The starting design is a 64-residue minibinder that lays its first and third helices across a patch of strands and neighboring loops on a DUF642 domain-containing protein from Pentapetalae. All structures and binding changes here are a model's predictions, not laboratory observations.

Target sequence: MFRNVSLGVLLPTNLDEEITSLPGWTVESNRAVRYIDSYHFSVPGGKRAIELLSGKEGIISQMVETTPNKAYTMTVSLGHAGDKCKQPMAIMAFAGDQAQNVHYTPNSNSTFQTANLNFTAKADRTRIAFYSVYYNTRTDDMSSLCGPVVDDVRK

Starting design: DEDLEAFQRRLQSLFLRFLRSSDNREDDEEAFISFLEEAGKNSGNPEYPRMVEKFRRLFRLFFR

The binder's Phe15, Leu16, Leu58 and Phe62 gather around target Phe94, while Gln12, Lys54, Phe55 and Leu58 meet target Tyr131. Substitutions are always in the binder, and each design is built on and compared with the reference, the best design so far.

What does Phe15Asp + Lys54Leu do? Predicted affinity falls. In the reference, Phe15 rests on target Phe94, while Lys54 lies against target Tyr131, forms a salt bridge with Glu57 and hydrogen-bonds to the Ser132 backbone. The variant cannot be placed reliably. A carboxylate is plausibly a poor partner for an aromatic ring, but the two effects cannot be separated.

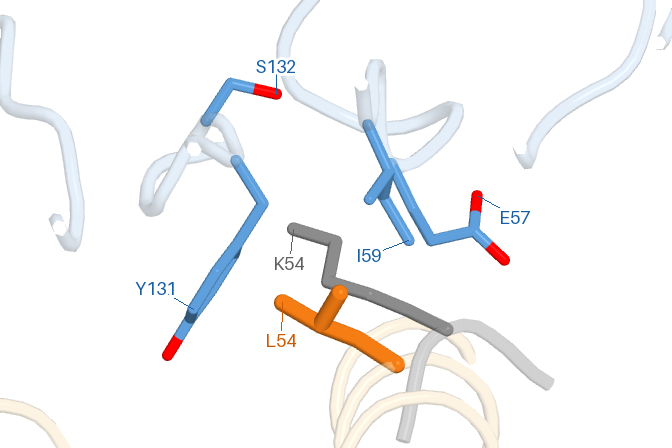
Lys54Leu, with the old side chain gray, the new one orange, and target Glu57, Ile59, Tyr131 and Ser132 blue. The close-ups each come from a single predicted structure, whose polar contacts are dashed; the description keeps to bonds found in a majority of the models.

How does Glu47Arg + Phe55Lys fare? It scores below the reference. Both original residues, in helix 3, meet target tyrosines: Glu47 hydrogen-bonds to Tyr135 and Phe55 leans on Tyr131. The new pose is uncertain, and either the charge reversal or the lost aromatic ring could be responsible.

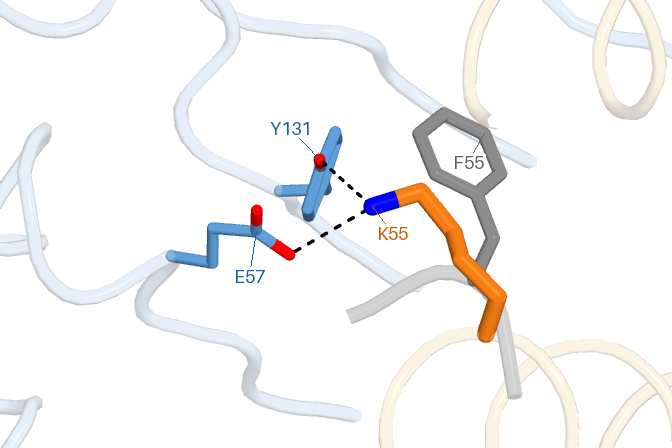
Phe55Lys beside target Glu57 and Tyr131.

What about Glu47Gln? Predicted affinity is essentially unchanged. Glutamine stays against target Tyr135 without the hydrogen bond, suggesting that neither this bond nor the negative charge matters much.

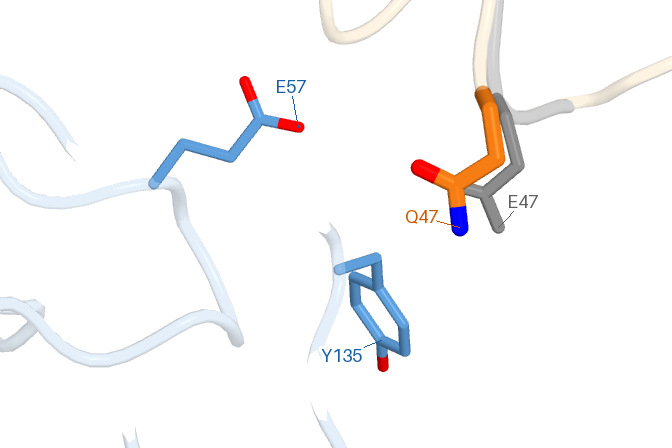
Glu47Gln near target Glu57 and Tyr135, with the old binder laid onto the new pose.

Does Leu4Val make a difference? The design scores about level with the reference. Leu4, early in helix 1, touches target Tyr135. Where the shorter valine sits is unclear, but the leucine's contact seems to contribute little.

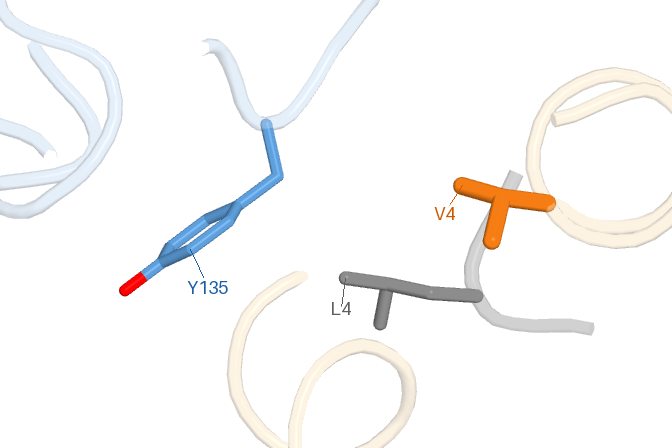
Leu4Val beside target Tyr135.

What follows from Leu61Glu? The design is predicted to bind more weakly. Leu61, late in helix 3, nestles against target Glu28, Ser61 and Arg127, and its backbone hydrogen-bonds to that arginine. No dependable pose emerges for glutamate. Despite its polar neighbors, this site may need a nonpolar side chain.

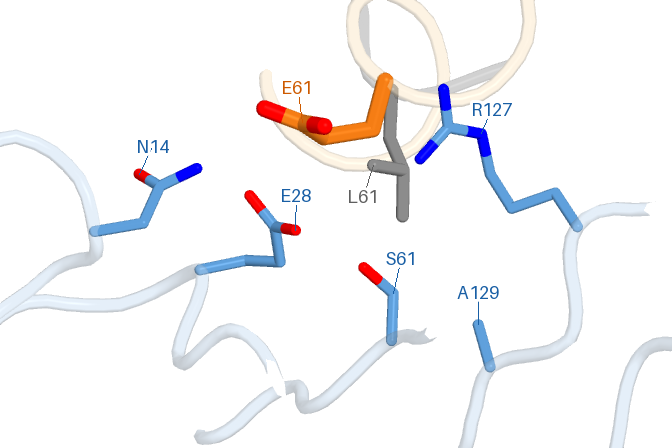
Leu61Glu laid onto the earlier design's pose, near target Glu28, Ser61, Arg127 and Ala129.

How does Leu19Ile compare? It is about as good a predicted binder. Leucine in helix 1 sits against target Asp97, whereas isoleucine only grazes Asp97 and Phe94. A snug fit here appears dispensable.

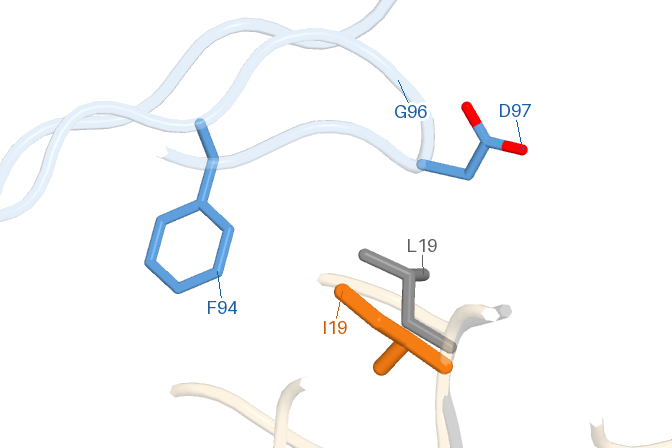
Leu19Ile with target Phe94, Gly96 and Asp97.

What happens with Lys54Phe + Arg57Val? The result is a poorer predicted binder. These helix 3 substitutions remove the lysine's salt bridge to target Glu57 and the arginine that lies against target Ser29. A rigid ring may fit badly where lysine ran alongside target Tyr131, but the pose is unresolved and neither substitution is tested alone.

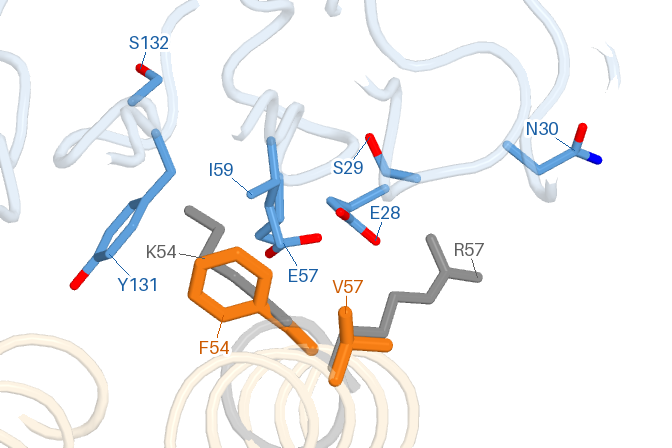
Lys54Phe + Arg57Val near target Glu28, Ser29, Glu57 and Tyr131.

And Leu61Arg? Predicted affinity drops. Arginine could in principle pair with target Glu28, but it would also approach target Arg127, and the model finds no convincing placement. With both charges disfavored, the leucine's nonpolar packing looks like the useful feature.

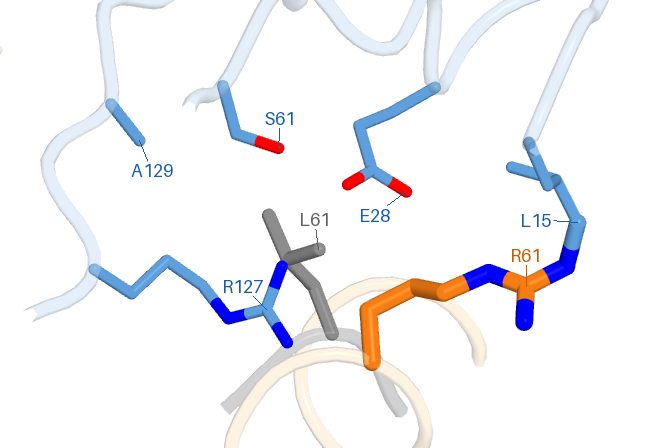
Leu61Arg near target Glu28, Ser61, Arg127 and Ala129.

Where does Gln8Met + Met51Asn land? It scores below the reference. Gln8 in helix 1 touches target Val133 and hydrogen-bonds to its backbone, which a methionine side chain cannot do in the same way. Met51 in helix 3 only brushes target Glu57, though asparagine might weaken the helix itself. With no trustworthy pose, the cause stays open.

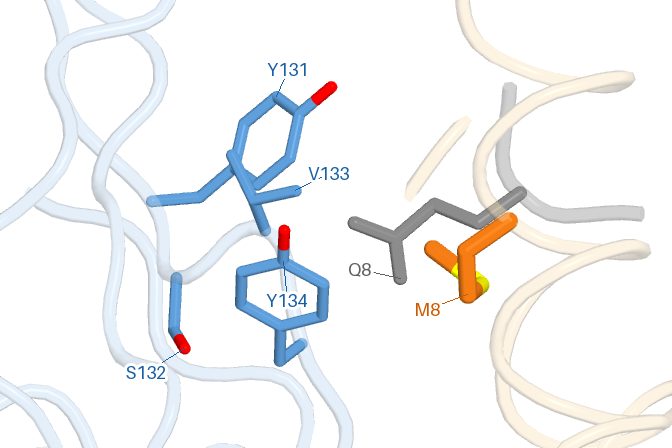
Gln8Met laid onto the earlier design's pose, beside target Tyr131, Ser132, Val133 and Tyr134.

What is the effect of Arg50Phe? Predicted affinity holds roughly steady. Arg50 in helix 3 lies against target Glu57, and the ring's position is uncertain. In this reference, the positive charge appears to add little.

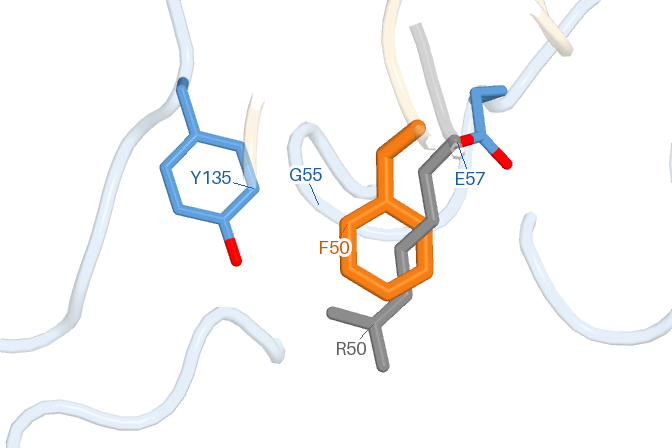
Arg50Phe near target Gly55, Glu57 and Tyr135.

How does Gln8His + Arg57Leu turn out? It is predicted to bind more tightly and becomes the reference. Histidine keeps the contact with target Val133 but hydrogen-bonds to Tyr131 instead of the Val133 backbone. Leu57 gives up the arginine's contact with target Ser29 and lightly touches Glu28 and Ile59. A ring that both packs and hydrogen-bonds plausibly suits position 8, but the gain belongs to the pair.

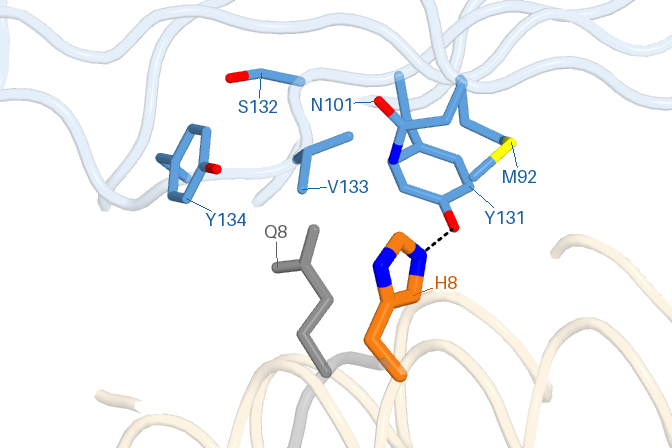
Gln8His among target Met92, Tyr131, Val133 and Tyr134.

What does Leu61Glu do in this background? Predicted affinity falls sharply. Leu61 here rests against target Ser61 and Arg127, keeping its backbone hydrogen bond, while the glutamate variant again lacks a reliable pose. Any attraction to Arg127 apparently fails to repay the cost of burying a charge.

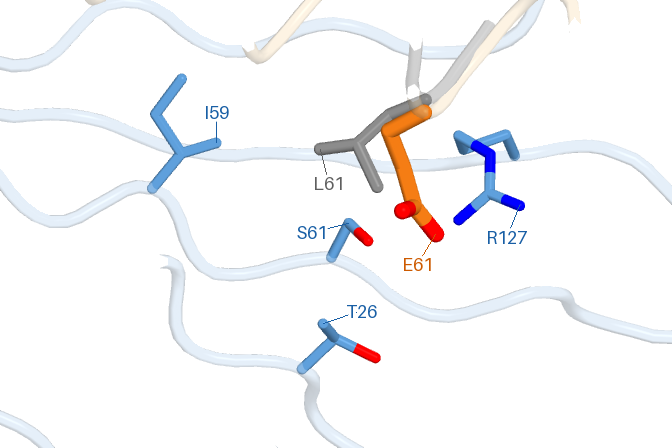
Leu61Glu laid onto the earlier design's pose, near target Thr26, Ile59, Ser61 and Arg127.

What comes of Leu4Phe? The design scores above the reference and replaces it. Leu4 has no lasting target contact in this background, whereas phenylalanine reaches target Tyr134. The binder's Glu5 also settles against Tyr134, and Met51 against target Tyr131 and Val133. The large ring seems to supply reach and surface that leucine and valine lack.

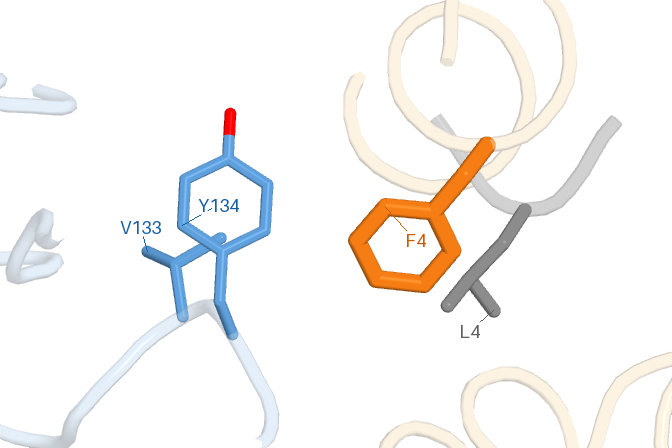
Leu4Phe beside target Val133 and Tyr134.

How does Glu5His + Arg60Gln perform? It is predicted to bind more weakly. Histidine still touches target Tyr134 but loses the glutamate's hydrogen bond to it. Position 60 in helix 3 makes no persistent target contact with either residue. The lost bond is the likelier cause, although an indirect effect of Arg60Gln cannot be excluded.

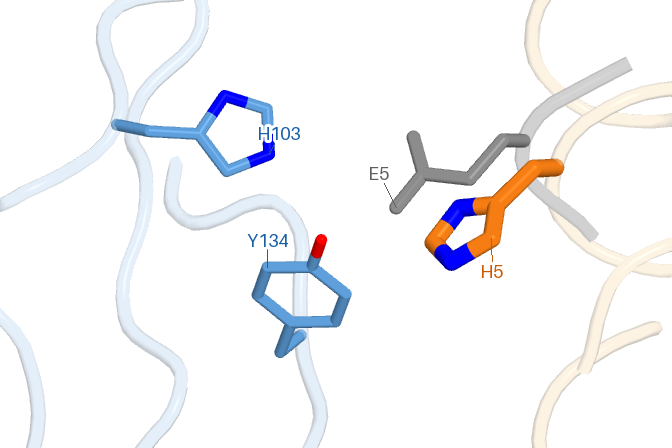
Glu5His near target His103 and Tyr134.

What does Leu61Ile bring? Predicted affinity rises, and the substitution is carried forward. Isoleucine keeps the leucine's packing against target Glu28 and Arg127, along with the backbone hydrogen bond. Elsewhere, the binder's Arg64 gains a salt bridge to target Glu28 and Phe55 loses touch with target Phe94. The branching may reseat the helix end, but the local contacts do not explain the gain.

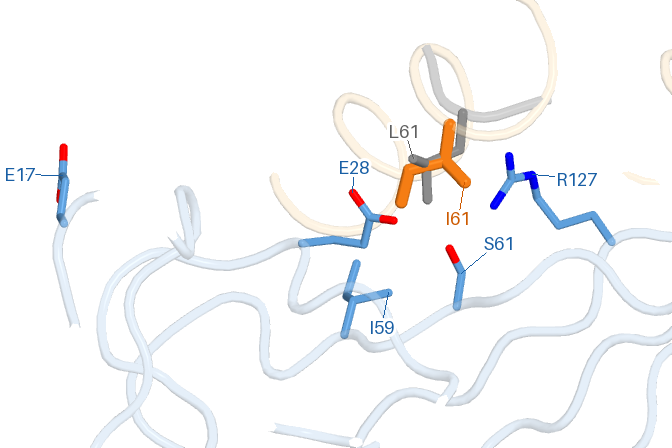
Leu61Ile among target Glu28, Ile59, Ser61 and Arg127.

What about Lys54Ile? It is a better predicted binder and becomes the reference. Isoleucine preserves the packing against target Glu57 and Tyr131 while giving up the lysine's hydrogen bonds to Lys56, Glu57 and Ser132. The binder's Arg50 leaves target Tyr135 to hydrogen-bond with the Leu53 backbone and touch Ser54. Binder Pro46 meets target Tyr135 as Glu47 loses its bond there, and binder Glu53 no longer sits in a like-charge clash with target Glu57. Packing thus seems to matter more than charge at position 54. Leucine and phenylalanine appeared here only in pairs, so their own merit is unknown.

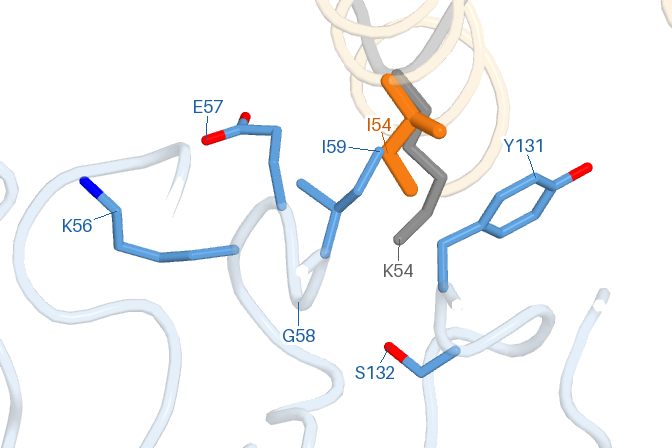
Lys54Ile with target Lys56, Glu57, Tyr131 and Ser132.

The best design overall carries Leu4Phe + Gln8His + Lys54Ile + Arg57Leu + Leu61Ile. It is predicted to bind far more tightly than the start, and its interface is modelled with confidence.

Final design: DEDFEAFHRRLQSLFLRFLRSSDNREDDEEAFISFLEEAGKNSGNPEYPRMVEIFRLLFRIFFR

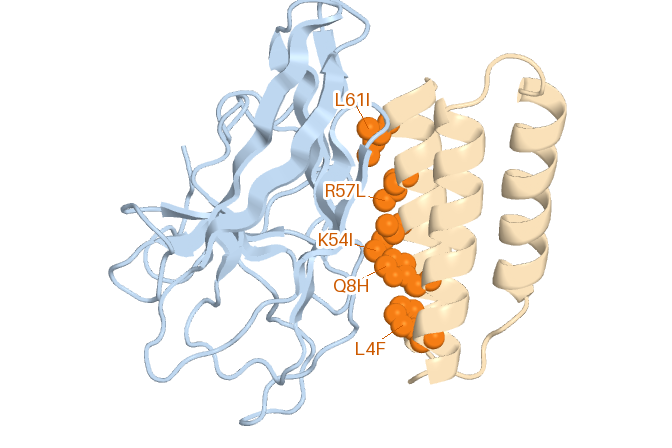
The final complex, with the target pale blue, the binder pale orange and the side chains that differ from the start as orange spheres.

For this target, the predictions favor a nonpolar center: binder Phe15, Leu16, Leu58 and Phe62 around target Phe94, and Met51, Ile54, Phe55 and Leu58 against target Tyr131. Most of these rest on modelled contacts, while isoleucine at 54 and 61 and an aromatic ring at 4 each help as single substitutions.

Around that center, they favor hydrogen-bonding side chains: Glu5 to target Tyr134, His8 (introduced together with Leu57) to target Tyr131, and Arg20 to the target's Asp97 backbone. Arg50 ends up bonded to the target's loop backbone, so its early tolerance of phenylalanine may no longer hold. Positions 19 and 47 accept conservative changes. The clearest thing to avoid is a charge of either sign at 61, and charges replacing Phe15 or Phe55 are also suspect, though seen only in paired substitutions.